The target was the nucleoid-associated protein YbaB from Roseimaritima.

Target sequence: MFKFGSIASMMGGLQKLPEAMAEMTEQLRNETFGVSAGDGAVTAVFNGLGDMLSIQFDSQQHADEQLQIWIREVCNQGHVEAKQKFAEAMQGVTNELKLDGLPGMDGALASLTGG

Starting nanobody, numbered sequentially along the chain: QVQLVESGGGLVQAGDSLRLSCAASGRNAVLIGMAWFRQAPGKEREFVAAINLFDDSTYYADSVRGRFTISKDNAKNTVNLRMNSLKSEDTAIYYCAASLIFRGGRYGLEGEYDYWGQGTQVTVSS

Backbone model:
């Protein structure tokens, strides 16, 4: 049985990758999520690309040193969550395009994302 | 973790106005979206209105646009639905819903919401 169709399907997936990546990036840009520290004393909002869209805190309720700690925590939390969202979105793209079974694909995709 | 409590429902006459409120409590520091859905007897639950709590963008089902207004009250940590020019077809149980993520274009989908209230009855008599 000749399986030429499976090879053609994989090449078709690779051809669609740049457009799928652009679409994924725009979807992540339009997603928003929040993070907090200190039981809500500091909150921040990020998009799915990891841009911090806002940060809020009340400087008169807490010592500067404590606020600095919580601010660092929300920045780091937002970064971690955005990386997870990107990885999940990337996994979805490779799965939909039937690319996740190819040897070395994870490394190739990391190269394409500048990572 | 997050509890949503609706209030303000009741019996009104057609043409009247009514204001629903949804209070969020518990660990709710980072809710990003809130919405109202409704379910009339014998029908599936349908989207009514949503608000993005970050940028205050509002969204409405066509059947209520121009009559209903969703807004937030940061001082009371609540989201309100002001319903004007009520019709008998607005009779339903109204549910408040909240989300940790807001995705444009998906705000009308029940699956996008992480928390739900128990609902409040609105009855509009002619």

All structures and effects on binding described here came from computational prediction, and none was measured in a laboratory.

With tyrosine in place of Ile32, in CDR1 of the binder, the first mutant was predicted to bind the target far less strongly. The isoleucine had rested against Thr32, Phe33 and Val45, on the target's β-strands. The tyrosine mutant could not be placed on the target with any confidence, so it had no reliable contacts to compare. A large, rigid ring may simply have been too much for a spot that held a compact aliphatic side chain. The starting design was kept.

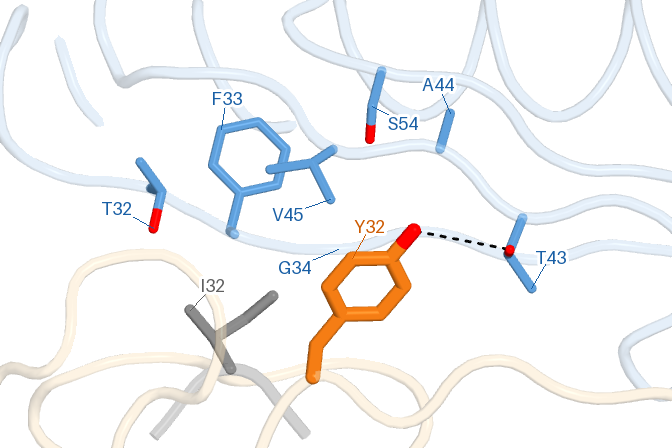
Tyrosine in place of binder Ile32 near target Thr32, Phe33 and Val45, with the old side chain gray, the new one orange and the target's residues blue. In every panel, a dashed line is a polar contact in that particular model; the text follows the consensus of the predictions, so the two can differ.

Predicted binding improved with methionine in place of Ile32 and valine in place of Ile101, in CDR3. Met32 met the same target residues as before, Thr32, Phe33 and Val45, but with an unbranched, flexible chain that could plausibly follow their surface more closely. At binder position 101, the isoleucine had lain against target Lys85, in a helix, while the shorter valine lay against target Glu31, in a loop. The binder's Arg103 also came near target Lys85, a pairing of positive charges that would ordinarily be unfavorable. Since the two mutations arrived together, neither could be credited alone. Both were carried forward in what became the best design so far.

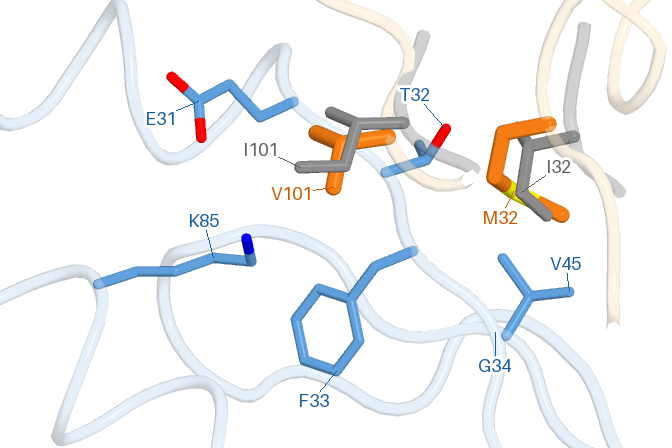
Methionine in place of binder Ile32 and valine in place of Ile101, with target Glu31, Thr32, Phe33, Val45 and Lys85.

What leucine in place of the binder's Met32 produced was weaker predicted binding. Leucine still reached target Thr32, Phe33 and Val45, so the loss could not be traced to a missing partner. The two side chains are similar in size and both hydrophobic, which pointed to shape: the forked end of leucine may have fitted this patch less well than the slender chain of methionine. Met32 stayed.

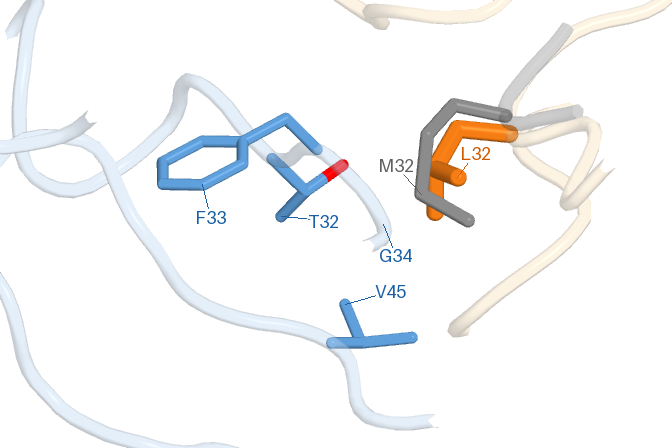
Leucine in place of binder Met32, beside target Thr32, Phe33, Gly34 and Val45.

Given valine in place of Gly104, in CDR3, the binder was expected to hold the target about as strongly as the best design so far. The glycine had only grazed Asn30, in a target helix, and valine did no more. The position evidently had room for a branched side chain, but the added carbons found little to rest on. The mutation was not kept.

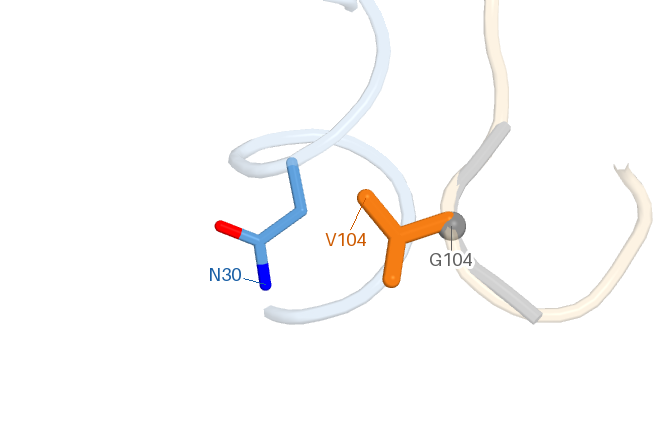
Valine in place of binder Gly104, near target Asn30.

Modelled binding held roughly steady with alanine in place of the binder's Gly104. Contact with target Asn30 was again marginal. Taken with the valine mutant, this suggested that the loop did not depend on the unusual backbone freedom of glycine, and also that a small hydrophobic side chain was not enough to gain anything. Gly104 remained for the next comparison.

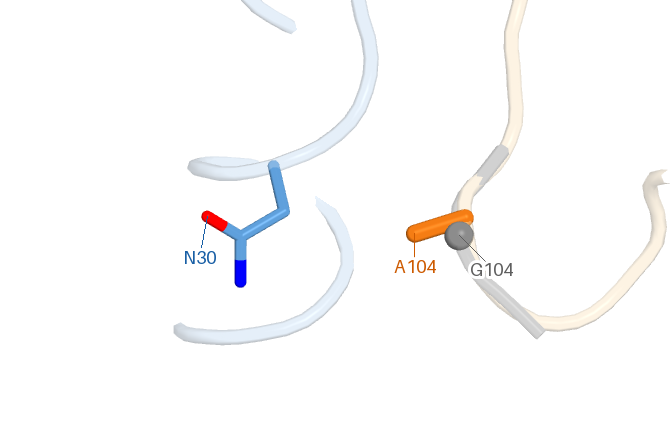
Alanine in place of binder Gly104, near target Asn30.

Proline in place of the binder's Gly104 produced tighter predicted binding. Where glycine, alanine and valine had only skimmed target Asn30, the proline ring settled against it. Proline also restricts the backbone, and it may have held CDR3 in a shape suited to the target, reducing the flexibility the loop had to give up on binding. Either effect would explain why it differed from the other small residues. This mutant became the best design so far, carrying Met32, Val101 and Pro104.

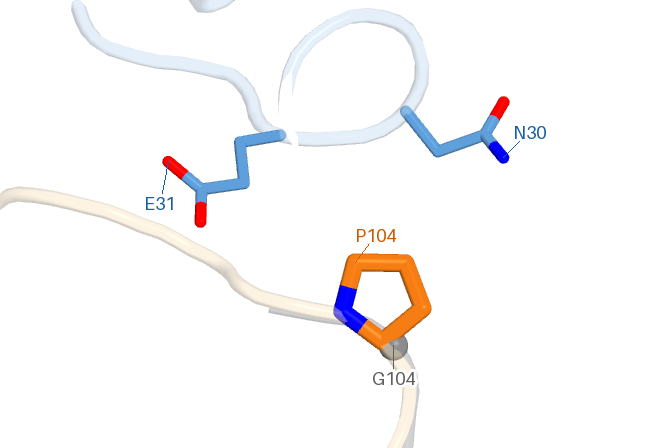
Proline in place of binder Gly104, with target Asn30 and Glu31.

When the binder carried phenylalanine in place of Asn28, in CDR1, it was predicted to bind about as strongly as before. The asparagine had touched Asp39, in a target loop, and made a hydrogen bond to it. Phenylalanine gave up that bond and lay across target Asp39 and Gly40 instead. The broader contact may have offset the lost polar interaction, or this site may have contributed little either way. Asn28 was retained.

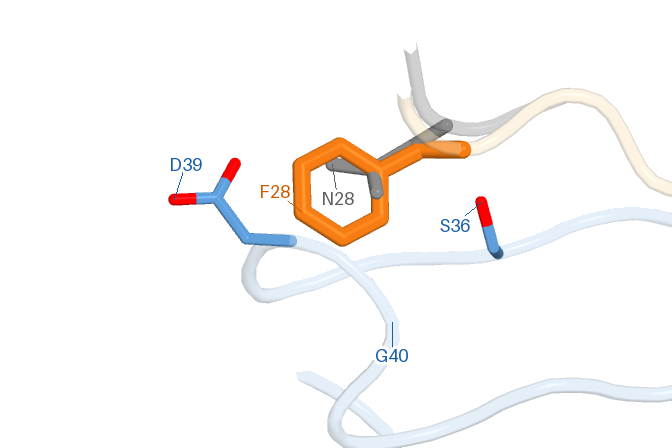
Phenylalanine in place of binder Asn28, with target Ser36, Asp39 and Gly40.

Computed binding worsened with isoleucine in place of Phe102 and asparagine in place of Pro104, both in the binder's CDR3. Position 102 kept its hydrogen bond to target Thr32, which ran from backbone to backbone and so needed no particular side chain. Asn104 made only slight contact with target Asn30, where proline had been seated against it. Elsewhere, binder Val30 picked up target Val35 and binder Phe54 picked up target Ser54, without rescuing the mutant. Losing the proline was a plausible cause, although losing the aromatic ring at 102 could also have mattered. Neither mutation was kept.

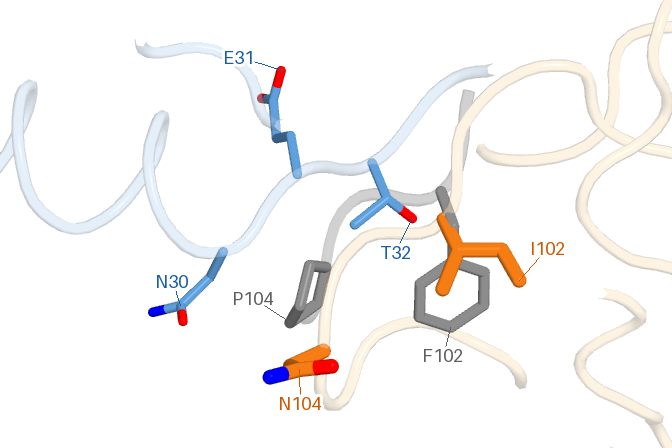
Isoleucine in place of binder Phe102 and asparagine in place of Pro104, with target Asn30, Glu31 and Thr32.

The pairing of leucine in place of Met32 with tyrosine in place of Phe54, in the binder's CDR2, gave weaker predicted binding. Leu32 kept the contacts with target Thr32, Phe33 and Val45, and Tyr54 lay on target Val45 and Leu53 just as phenylalanine had. The added hydroxyl gained no hydrogen bond at this hydrophobic patch. Because leucine at 32 had already been unfavorable by itself, it could have accounted for the decline, and the effect of the tyrosine remained uncertain. The best design so far was unchanged.

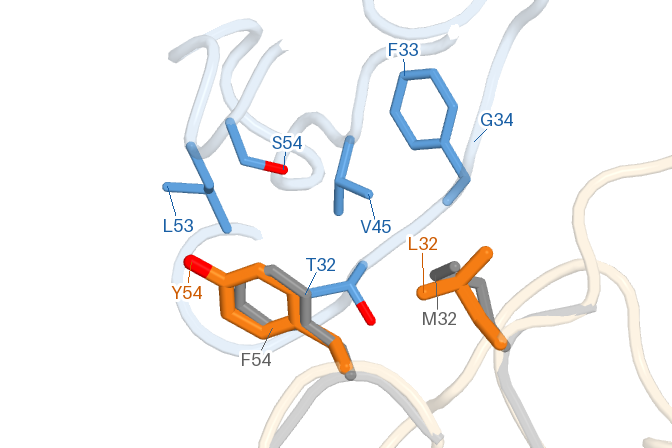
Leucine in place of binder Met32 and tyrosine in place of Phe54, with target Thr32, Phe33, Val45, Leu53 and Ser54.

With glutamate in place of Leu100 and asparagine in place of Arg103, both in CDR3, the binder was expected to bind far less strongly. Position 100 only brushed target Thr32, Phe33 and Gly34, before and after. The clearer change was at 103, where arginine had formed a salt bridge with target Glu31. Asparagine still touched that glutamate but had no charge to offer it, and relief from the nearby positive charge of target Lys85 did not compensate. The lost salt bridge was a likely cause, though a new negative charge at 100 may have added to the cost. Both mutations were dropped.

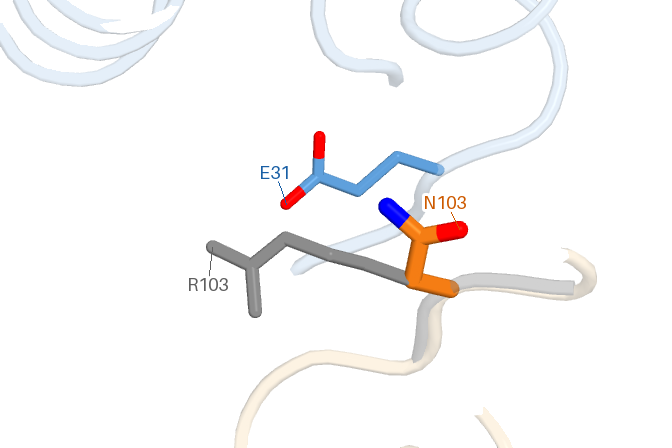
Asparagine in place of binder Arg103, beside target Glu31.

Predicted binding fell with isoleucine in place of Val30, in the binder's CDR1, and isoleucine in place of Phe54. Val30 had rested on target Gly34 and Thr43, and the longer isoleucine added target Val35. At binder position 54, however, the ring's contact with target Val45 and Leu53 gave way to a faint touch on target Thr32 and Val45. This suggested that the reach and flat face of an aromatic ring mattered there, although the two mutations were not tested apart. Val30 and Phe54 stayed.

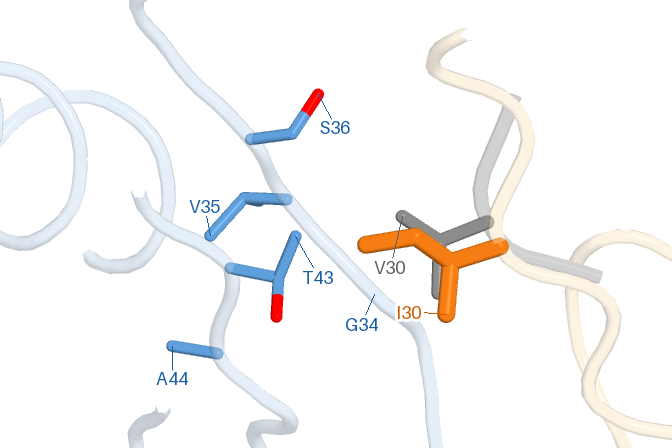
Isoleucine in place of binder Val30, with target Gly34, Val35, Ser36 and Thr43.

Leucine in place of Met32, combined with valine in place of Pro104, produced much weaker binding in the model. The contacts gave little explanation: binder Leu32 still met target Thr32, Phe33 and Val45, and binder Val104 still lay against target Asn30. Earlier mutants were more informative, since leucine had fared worse than methionine, and valine had only matched the glycine that proline improved on. The large drop was consistent with two losses adding up, and hinted that proline supplied something beyond contact with Asn30. The mutant was set aside.

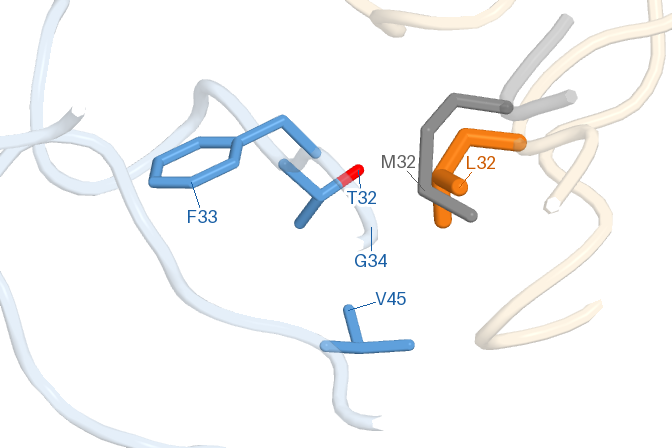
Leucine in place of binder Met32, with target Thr32, Phe33, Gly34 and Val45.

Once phenylalanine stood in place of its Arg103, the binder was predicted to bind far less strongly. The ring still lay against target Glu31, but the salt bridge was gone, as was the like-charge pairing with target Lys85. This single mutation isolated position 103. Both uncharged replacements had kept contact with the glutamate and both mutants had fared very poorly, so the positive charge appeared to be worth much more than any repulsion from the lysine. Arg103 was kept.

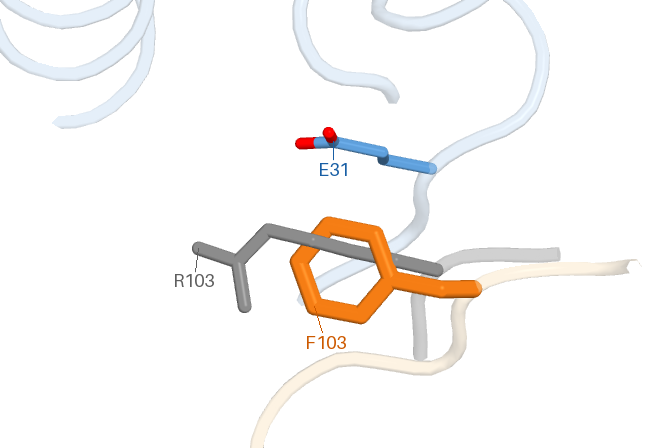
Phenylalanine in place of binder Arg103, beside target Glu31.

Modelled binding worsened with glycine in place of the binder's Val101. In the best design so far, the valine made only light contact with target Glu31, Thr32, Phe33 and Lys85, and glycine retained just the touches on Thr32 and Phe33. Two residues along, binder Arg103 lost its salt bridge to target Glu31 and its proximity to target Lys85. Valine therefore seemed to act indirectly, perhaps by steadying the loop so that the arginine pointed at its partner. It remained in the design.

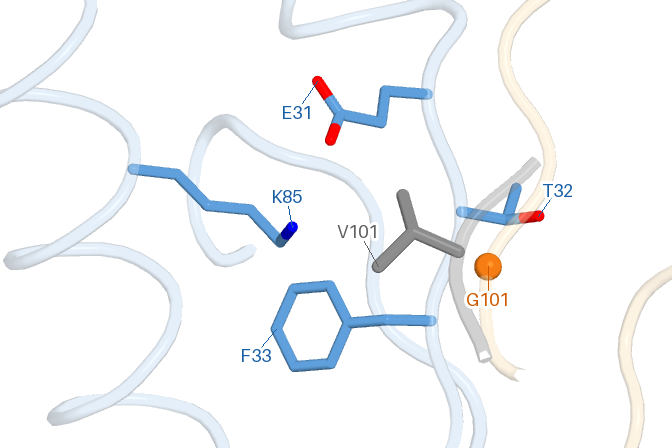
Glycine in place of binder Val101, with target Glu31, Thr32, Phe33 and Lys85.

What came of isoleucine in place of Met32 and valine in place of Leu100 was weaker predicted binding. Binder Ile32 touched target Gly34 in addition to Thr32, Phe33 and Val45, while Val100 stayed as loosely engaged with target Thr32, Phe33 and Gly34 as leucine had been. Binder Val30 gained target Val35, and binder Asn28 no longer rested against target Asp39. Reaching an extra residue thus did not ensure a better fit. The result agreed with a preference for methionine at 32, but the mutation at 100 could have shared the blame. Neither was carried forward.

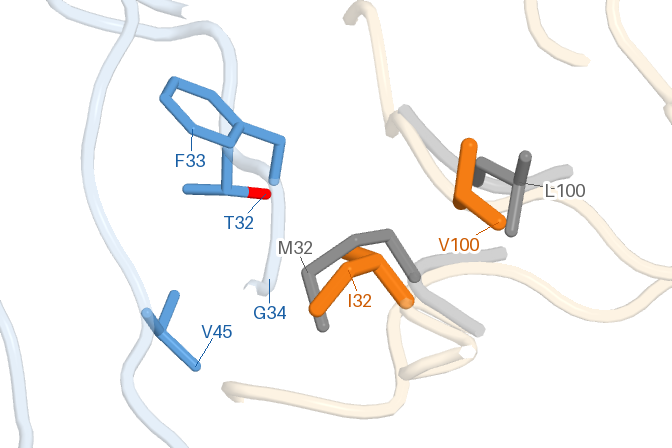
Isoleucine in place of binder Met32 and valine in place of Leu100, with target Thr32, Phe33, Gly34 and Val45.

With tryptophan in place of Phe102, the binder was predicted to bind the target more strongly. The backbone hydrogen bond to target Thr32 persisted, the larger ring gained no new target partner, and binder Asn28 ceased to lie against target Asp39. The contacts therefore did not explain the gain. One possibility was that the indole supported the conformation of CDR3 next to Arg103. This mutant became the best design so far.

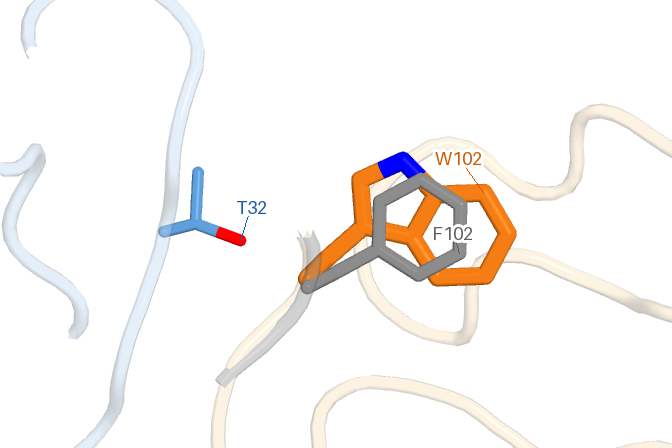
Tryptophan in place of binder Phe102, near target Thr32.

Computed binding worsened sharply with phenylalanine in place of the binder's Met32. Methionine had been seated on target Thr32, Phe33 and Val45, whereas the mutant yielded no trustworthy bound arrangement. This echoed the tyrosine mutant and suggested that the trouble lay in the bulk and rigidity of the ring, since removing the hydroxyl did not help. Met32 stayed.

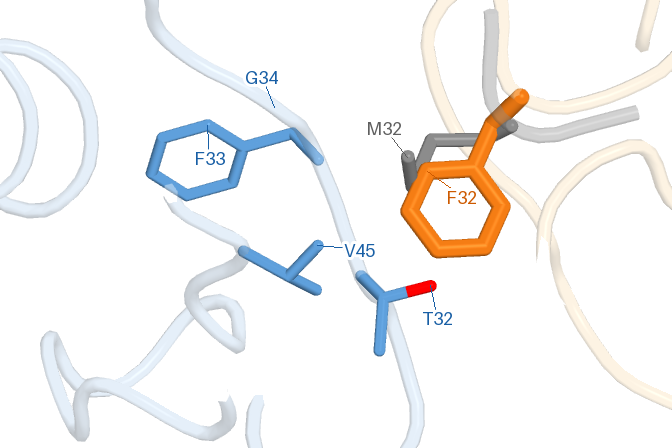
Phenylalanine in place of binder Met32, with target Thr32, Phe33, Gly34 and Val45.

Tyrosine in place of the binder's Leu100 resulted in weaker predicted binding. Both residues only skirted target Thr32, Phe33 and Gly34, so the contacts offered no reason for the loss. Leucine may have helped to organize the binder's own loops in a way that tyrosine could not. The mutation was not kept.

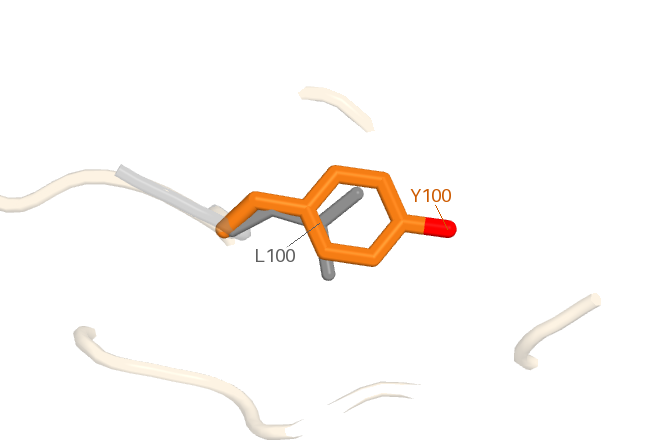
Tyrosine in place of binder Leu100, with no target residue close enough to be drawn.

The best design overall carried methionine in place of Ile32, valine in place of Ile101, tryptophan in place of Phe102 and proline in place of Gly104. It was predicted to bind far better than the starting nanobody, although confidence in its modelled interface was only moderate.

Final sequence: QVQLVESGGGLVQAGDSLRLSCAASGRNAVLMGMAWFRQAPGKEREFVAAINLFDDSTYYADSVRGRFTISKDNAKNTVNLRMNSLKSEDTAIYYCAASLVWRPGRYGLEGEYDYWGQGTQVTVSS

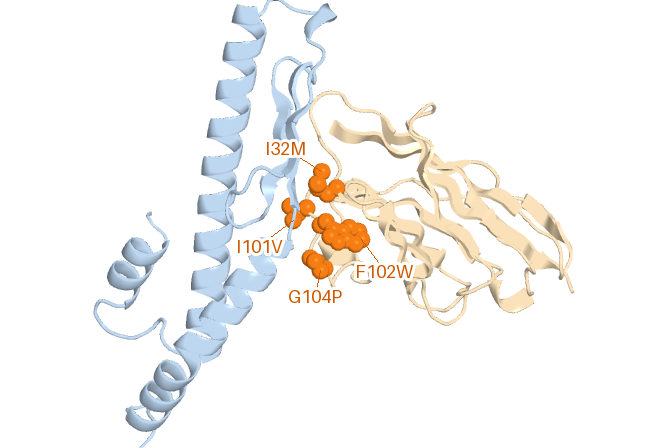
The whole final complex, with the target pale blue, the binder pale orange and the side chains that differ from the start shown as orange spheres.

On the target's strands, the predictions favored hydrophobic side chains of well-matched shape. Binder Met32 covered target Thr32, Phe33 and Val45, where leucine was poorer and aromatic rings were strongly disfavored. Binder Val30 rested on target Gly34, Val35 and Thr43, and binder Phe54 on target Val45, Leu53 and Ser54. The case for keeping those two residues was less direct, because they were only changed in double mutants.

In CDR3, the predictions favored a positively charged Arg103 paired with target Glu31, even with target Lys85 nearby. Around it they preferred Val101, tryptophan at 102, whose backbone bonded to target Thr32, and Pro104 against target Asn30 and Glu31. Leu100 was best left alone despite its slight contact. The changes to avoid were a ring at binder position 32, an uncharged residue at 103, glycine at 101 and the loss of proline at 104.